The target is a protein containing a HicB-like antitoxin domain, and its sequence here may cover only one domain. The binding site spans helices, strands and loops, with hydrophobic side chains flanked by acidic ones.

Target sequence: MEKFQVIKNGIVFELEPEEEGGFTITAPSLPGCISYGKTIDEALEMIKDAMRGWLEVAKEEGIDIPEEVEKAVFVTH

The binder is a nanobody of 122 residues, starting as: EVQVVESGGGLVQPGGSLRLSCAASGFTSSSFIMAMGWYRQAPGNQHERVAIIYGGGGTLYPDSVKGRFTISRDNAKNTGYLQMNSLKSEDTAVYYCATKIVTRGGKPKTYWGQGTQVTVSS

Folding the sequences together gives this model.
């Protein structure tokens, strides 16, 4: 299957189905941010952890984070 | 400076086992390991990904090694491991660790080790 996009909380995610099953997921607005889940929903949940790590490093370097990105990472539910 | 170092390669008989280690060091004040993977290259071939583990714990293996190889990581030591069981002659290759680490300014970068030789021969 081809790569496809999902938009959630205003953030674009790219999902790539893996031949071995599941989905590799990236967030193009956070270059290099990557995770994986066995389902689309799991991948969307797992990338929150990677996004949080990405943003914490960016904040320690003094980079401003758009409010919508910060909300998408730290909003539970 | 970030460094990635492999160890644990060697000569083993068919059916044997080896455990490779991939140690990442040289981090500054903050960093985050996005993914850690093992790749192999035999003479005349392209690199083949044989295992990858993500920060959330998900793993992927190609069919050629599935059930025989297991990737794991120890986050406290920034070290990953590849347990290789039931080794076959076709597993002979140089094995490289590649680690994607978020560093300065939230910019992930991939760091490659120098490679460790695995030889499976009777």
């Amino acid at each position: 299957m081809e790569k496809f996009q999902v938009i959630k909380n205003g953030i674009v995610f790219e999902l790539e189905p893996e031949e071995e099953g599941g989905f590799t997921i990236t967030a193009p607005s956070l270059p290099g941010c990557i995770s994986y889940g066995k389902t689309i929903d799991e991948a969307l949940e797992m990338i929150k952890d990677a996004m949080r790590g990405w943003l914490e490093v960016a904040k320690e370097e003094g980079i401003d984070i758009p409010e919508e990105v910060e909300k998408a990472v730290f909003v539970t539910h | 400076e970030v460094q990635v170092v492999e160890s644990g390669g060697g000569l083993v008989q068919p059916g044997g086992s080896l455990r490779l280690s991939c140690a990442a060091s040289g981090f500054t004040s903050s960093s985050f390991i996005m993914a850690m993977g093992w790749y192999r290259q035999a003479p005349g071939n392209q690199h083949e990904r044989v295992a990858i583990i993500y920060g959330g714990g998900g793993t992927l293996y190609p069919d050629s090694v599935k059930g025989r190889f297991t990737i794991s990581r120890d986050n406290a030591k920034n070290t990953g491991y590849l347990q290789m069981n039931s080794l076959k002659s076709e597993d002979t290759a140089v094995y490289y660790c590649a680690t994607k680490i978020v560093t300065r300014g939230g910019k992930p970068k991939t760091y490659w080790g120098q490679g460790t030789q695995v030889t499976v021969s009777s």

Numbering is sequential along each chain rather than by an antibody scheme. None of these binders has been made or tested, so all structures and binding effects are predictions.

## Step 1: G55S/G58N

In the binder's CDR2 loop, G55 only grazes target D49, and G58 only grazes target Y36. Does G55S/G58N bind better or worse than the starting design?

Prediction: Far better, and both replacements are carried forward. S55 hydrogen bonds to target D49, while N58 hydrogen bonds to target S35 and the Y36 backbone and rests against M46. Binder R49 also gains a salt bridge to target E20, and binder R104 meets target E61. Small polar side chains probably reach partners that glycine cannot.

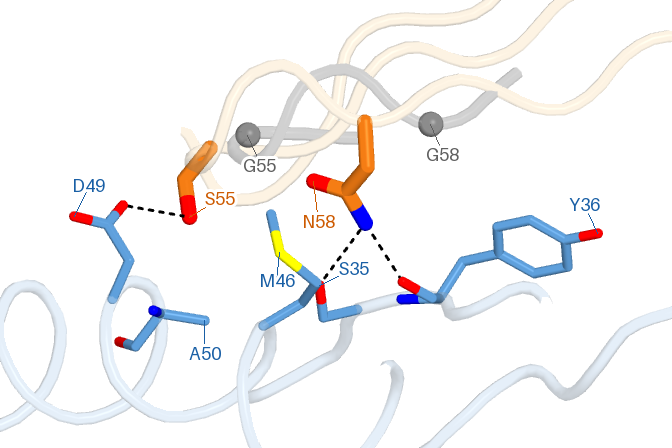
G55S/G58N beside target S35, Y36, M46 and D49, with old side chains gray, new ones orange and target residues blue. In every panel, a dashed line is a polar contact in that particular model; the text counts only contacts that most of the models share.

## Step 2: S29D/Y54R

S29 in CDR1 scarcely reaches target E61, while Y54 in CDR2 lies against the target strand at I34, S35 and Y36. Is S29D/Y54R better than, worse than or equivalent to the best design so far?

Prediction: A far worse binder, which cannot be placed reliably on the target. Arginine may be a poor substitute for a flat ring, and aspartate may repel target E61, but their effects cannot be separated.

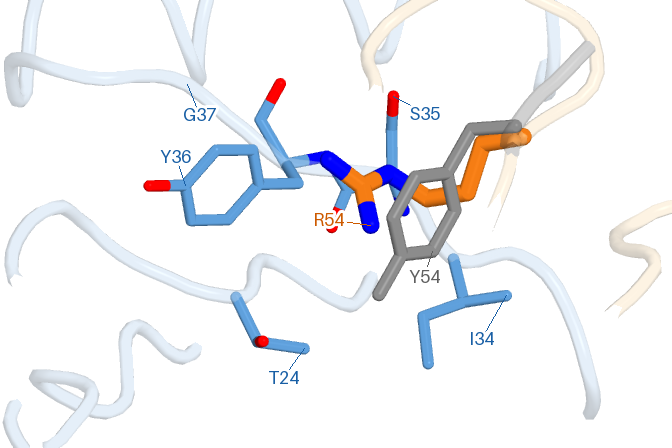
Y54R laid onto the earlier design's pose, near target I34, S35 and Y36.

## Step 3: Y54F

This replacement removes only the hydroxyl from the binder ring that covers target I34, S35 and Y36. How does Y54F affect the favorability of binding?

Prediction: It goes down sharply. F54 touches the same residues, although binder R49 loses its salt bridge to target E20. The hydroxyl appears to matter, for reasons the ring's contacts do not reveal.

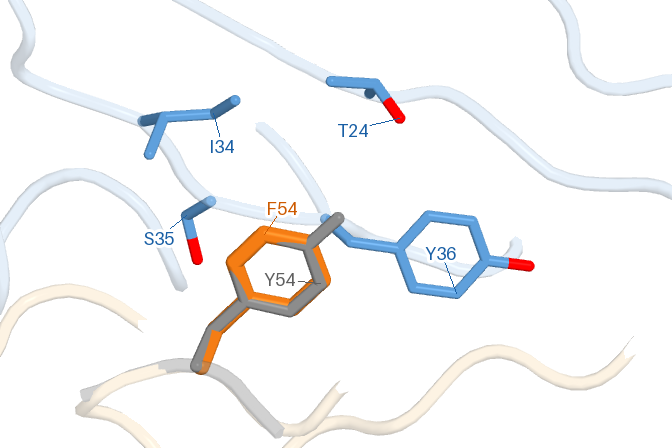
Y54F with target T24, I34, S35 and Y36.

## Step 4: S55I/G56K

In CDR2, S55 hydrogen bonds to target D49, and G56 brushes target M46 and D49. Is S55I/G56K a stronger binder than the best design so far?

Prediction: No, much weaker. I55 sits against target D49 and A50, and K56 against target M46 and D49. The serine's hydrogen bond disappears, as does one from binder S30 to target E60, despite new contacts from binder F32, V102 and G105. Covering a carboxylate while removing its polar partner is a plausible cost.

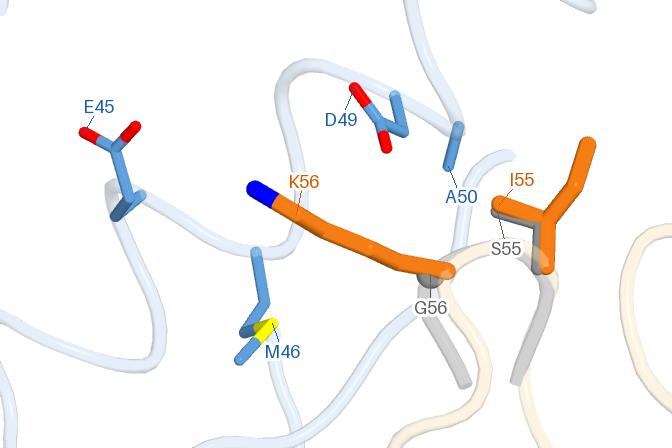
S55I/G56K with target E45, M46, D49 and A50.

## Step 5: M34L/N58G

M34 in CDR1 nestles against target C33, A50 and W54, while binder N58 bonds to the target strand and touches target M46. Does M34L/N58G make a better or a worse binder?

Prediction: A worse binder. L34 keeps target C33 and A50 but loses W54, and G58 barely reaches target Y36. Binder K100 gains a hydrogen bond to the target G32 backbone, apparently too little to offset these losses.

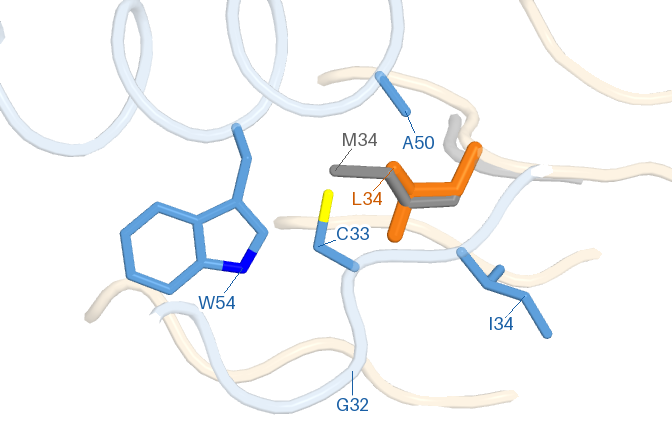
M34L among target G32, C33, I34, A50 and W54.

## Step 6: S31R

S31 in CDR1 makes only glancing contact with target V57. Does S31R bind better or worse than the best design so far?

Prediction: Neither; it is about the same and is not kept. R31 also just skims target V57. Elsewhere, binder K100 bonds to the target G32 backbone and binder P108 meets target W54, without clear benefit. Position 31 probably lies too near the rim to matter much.

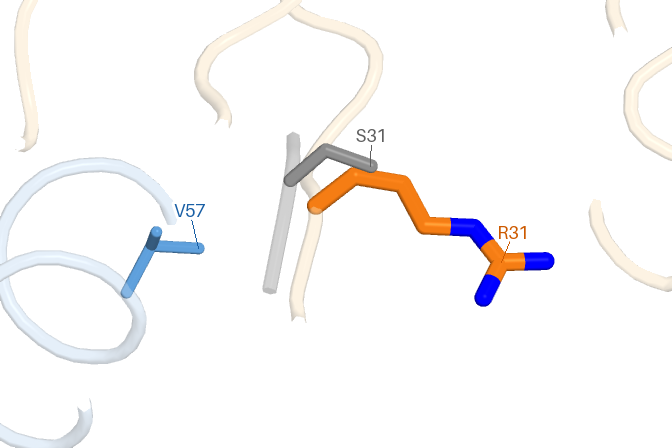
S31R beside target V57.

## Step 7: T59I/L60F

In CDR2, T59 lightly touches target Y36, and L60 leans on target E18 and Y36. Is T59I/L60F better, worse or equivalent?

Prediction: Far worse, with no dependable bound arrangement. A rigid phenylalanine may not fit where leucine does, though the loss of threonine's hydroxyl could also contribute.

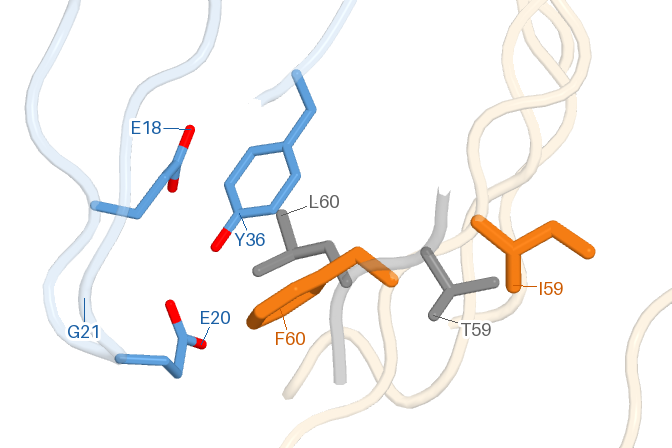
T59I/L60F with target E18, E20, G21 and Y36.

## Step 8: S55P/V102G

Binder S55 supplies the hydrogen bond to target D49, and V102 in CDR3 rests on target W54. What does S55P/V102G do to the favorability of binding?

Prediction: It falls steeply, and the binder's placement becomes uncertain. Proline removes a hydroxyl and constrains the backbone, while glycine removes a hydrophobic side chain. Either could be responsible.

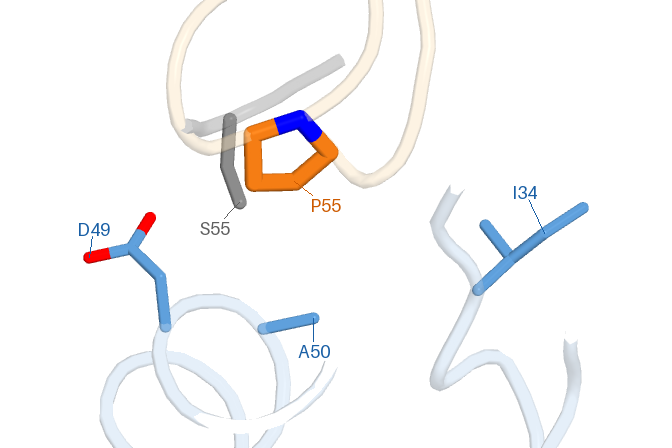
S55P near target I34, D49 and A50.

## Step 9: G106Y

G106 in CDR3 makes only faint contact with target P31, W54 and I63. Is G106Y a stronger binder than the best design so far?

Prediction: Yes, stronger, and it is carried forward. Y106 lies against target W54, V57, A58 and I63 and hydrogen bonds to the A58 backbone. Binder M34 and V102 also gain contact with target G32. The ring likely helps by covering a hydrophobic patch that glycine leaves open.

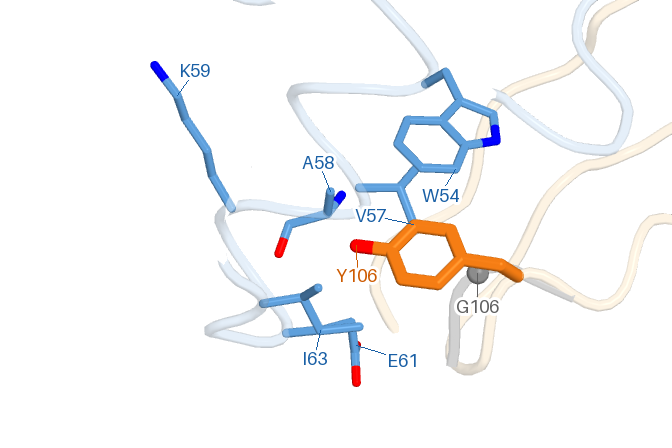
G106Y with target W54, V57, A58 and I63.

## Step 10: N58G

Binder N58 hydrogen bonds to target S35 and the Y36 backbone and touches target M46. Does N58G on its own make a better or a worse binder?

Prediction: A much worse binder. G58 retains only a slight touch on target Y36. Elsewhere, binder F32 and V102 gain contacts, but M34 and V102 lose target G32, and Y106 loses target A58. This single replacement suggests that asparagine's hydrogen bonds anchor CDR2 to the strand.

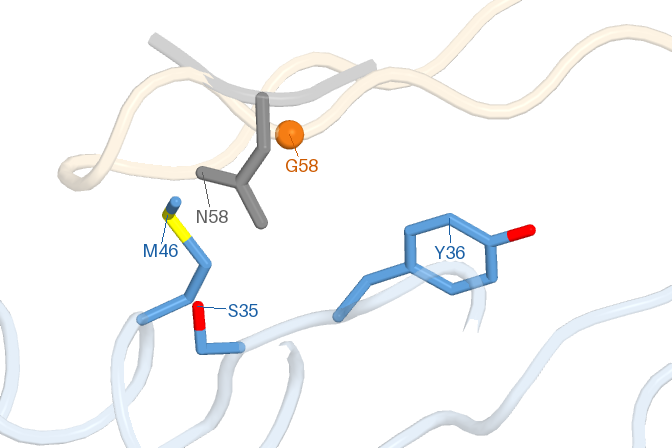
N58G beside target S35, Y36 and M46.

## Step 11: Y54S/T59V

Binder Y54 covers target I34, S35 and Y36, whereas binder T59 hardly meets target Y36. Does Y54S/T59V bind better or worse than the best design so far?

Prediction: Far worse, and no convincing complex emerges. Serine offers a hydroxyl without the ring's reach or surface, which probably accounts for much of the drop, although T59V may share in it.

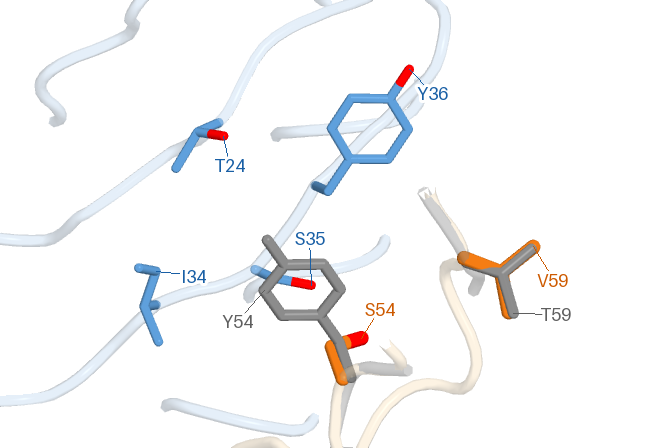
Y54S/T59V overlaid on the earlier design's pose, with target T24, I34, S35 and Y36.

## Step 12: Y54M

Here a flexible hydrophobic chain replaces the binder ring lying on target I34, S35 and Y36. Is Y54M better, worse or equivalent?

Prediction: Far worse, with the binding geometry unresolved. Together with the arginine, phenylalanine and serine variants, this suggests that the position needs both tyrosine's ring and its hydroxyl.

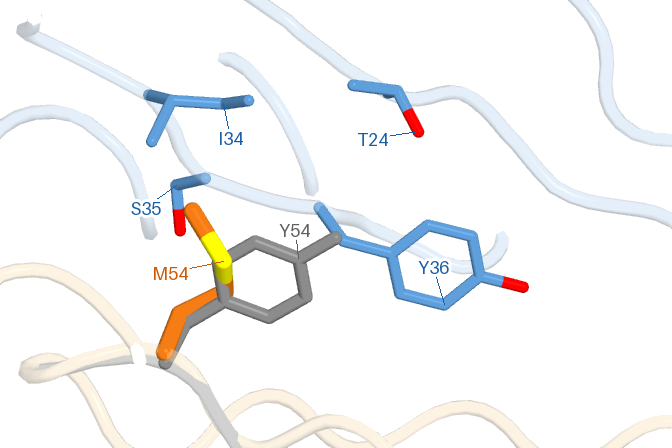
Y54M overlaid on the earlier design's pose, with target T24, I34, S35 and Y36.

## Step 13: M34A/Y106G

Binder M34 contacts target G32, C33, A50 and W54. Binder Y106 covers target W54, V57, A58 and I63 and bonds to the A58 backbone. How does M34A/Y106G affect the favorability of binding?

Prediction: It is essentially unaffected, and the best design so far keeps M34 and Y106. A34 only grazes target G32 and I34, and G106 only grazes target P31 and W54, while binder F32 gains target A50. The contacts do not explain why losing so much packing costs so little.

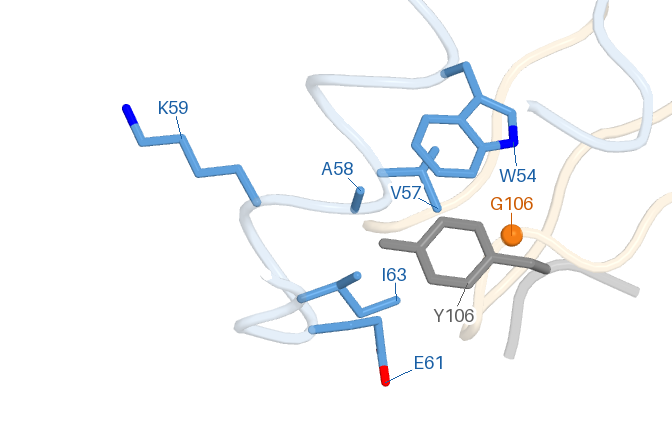
Y106G with target W54, V57, A58 and I63.

## Step 14: F32P/P108L

F32 in CDR1 lies over target G53, and P108 in CDR3 fits against target P31 and G32. Is F32P/P108L a stronger binder than the best design so far?

Prediction: No, much weaker. P32 touches target G53 and V57, but L108 keeps only target G32. Binder M34 loses target G32, and binder R104 loses target E61. Adding a proline to one loop and removing one from another may disturb the shape of both.

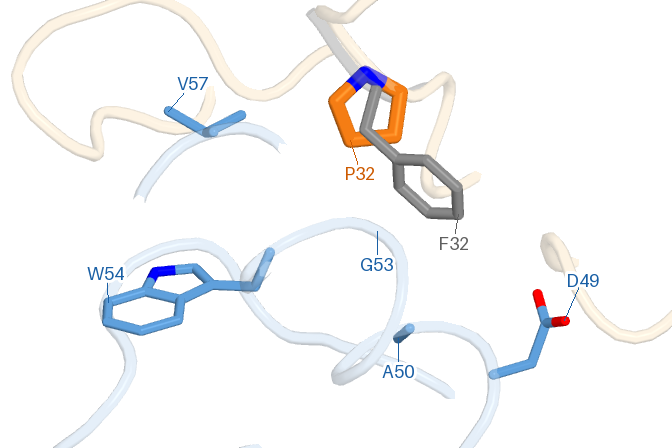
F32P near target A50, G53, W54 and V57.

## Step 15: M34W

Binder M34 is tucked among target G32, C33, A50 and W54. Does M34W make a better or a worse binder?

Prediction: A far worse binder, with no trustworthy fit to the target. Since a variant with alanine here holds up, the likely problem is that tryptophan is too bulky for the space.

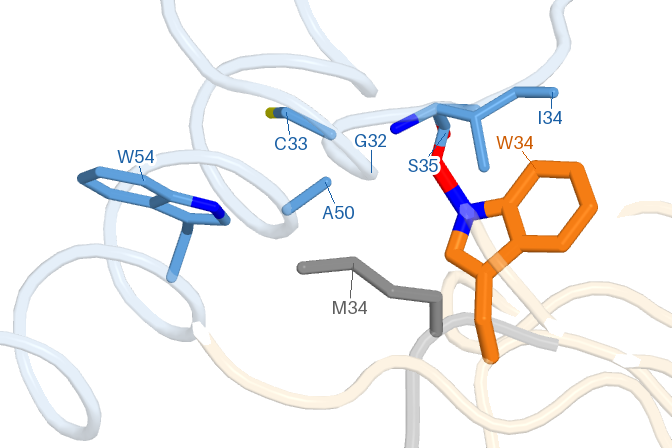
M34W among target G32, C33, A50 and W54.

## Step 16: R104E/Y106L

In CDR3, R104 forms a salt bridge with target E61, and Y106 covers target W54, V57, A58 and I63, bonding to the A58 backbone. Does R104E/Y106L bind better or worse than the best design so far?

Prediction: Better, and both replacements are carried forward. E104 barely reaches target E61, while L106 covers the same patch without the hydrogen bond. Leucine may suit this hydrophobic surface, but the contacts do not explain the gain, and neither replacement can be credited alone.

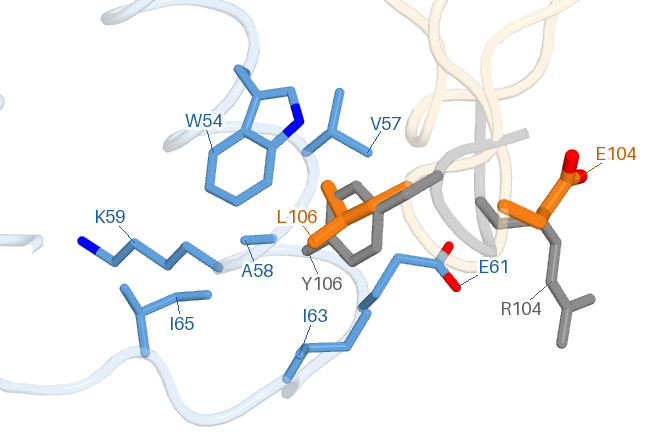
R104E/Y106L with target W54, V57, A58, E61 and I63.

## Step 17: F32L/P108Y

Binder F32 rests on target G53, and binder P108 on target P31 and G32. Is F32L/P108Y better, worse or equivalent?

Prediction: Worse. L32 touches target G53 and V57, Y108 retains target P31 and G32, and binder K100 reaches target I34. No lost contact accounts for the drop. A flat ring may fit better over glycine, or proline's rigidity may support CDR3.

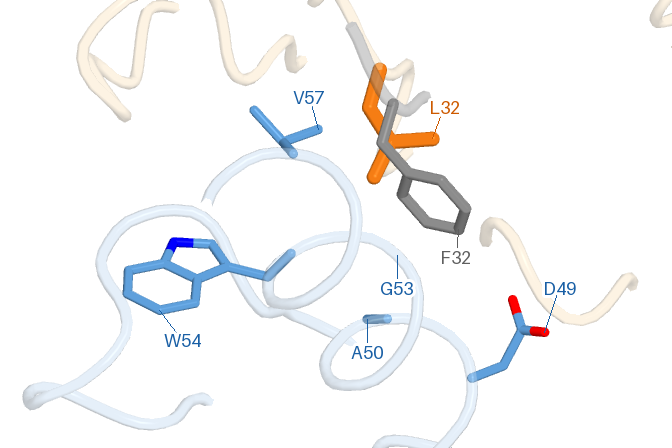
F32L near target A50, G53, W54 and V57.

## The best design

The best design overall comes from step 16. It differs from the start by G55S/G58N/R104E/G106L and is predicted to bind far better, with a confidently modelled interface.

Final sequence: EVQVVESGGGLVQPGGSLRLSCAASGFTSSSFIMAMGWYRQAPGNQHERVAIIYSGGNTLYPDSVKGRFTISRDNAKNTGYLQMNSLKSEDTAVYYCATKIVTEGLKPKTYWGQGTQVTVSS

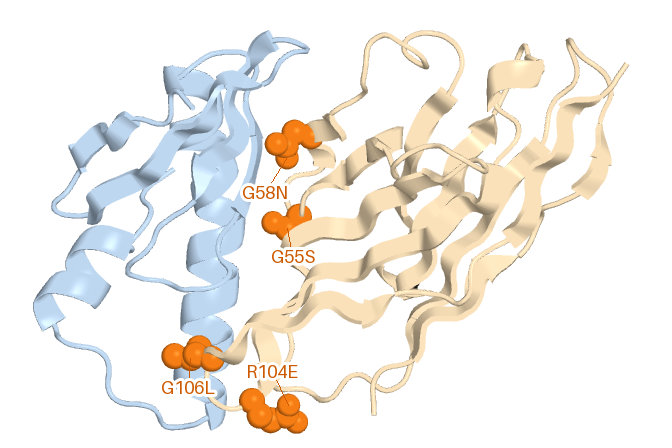
The whole final complex, with the target pale blue, the binder pale orange and the side chains that differ from the start as orange spheres.

## What does this target want from a binder?

The predictions favor a CDR2 closely matched to the target's strand and neighboring helix. That means tyrosine at binder position 54 over target I34, S35 and Y36, and asparagine at 58 to hydrogen bond with the strand. Paired replacements also support a small polar serine at 55 facing target D49, and leucine at 60 against target E18 and Y36. Framework R49, never varied, forms salt bridges with target E18 and E20.

In CDR3, they favor leucine or tyrosine at 106 over target W54, V57, A58 and I63, although glycine is tolerated alongside M34A. A salt bridge from binder position 104 appears dispensable. Binder F32, V102 and P108 seem best retained, on the evidence of paired replacements only.

The predictions argue against replacing binder Y54, even with phenylalanine, against removing the hydrogen bonding side chains of CDR2, and against a residue as bulky as tryptophan at binder position 34.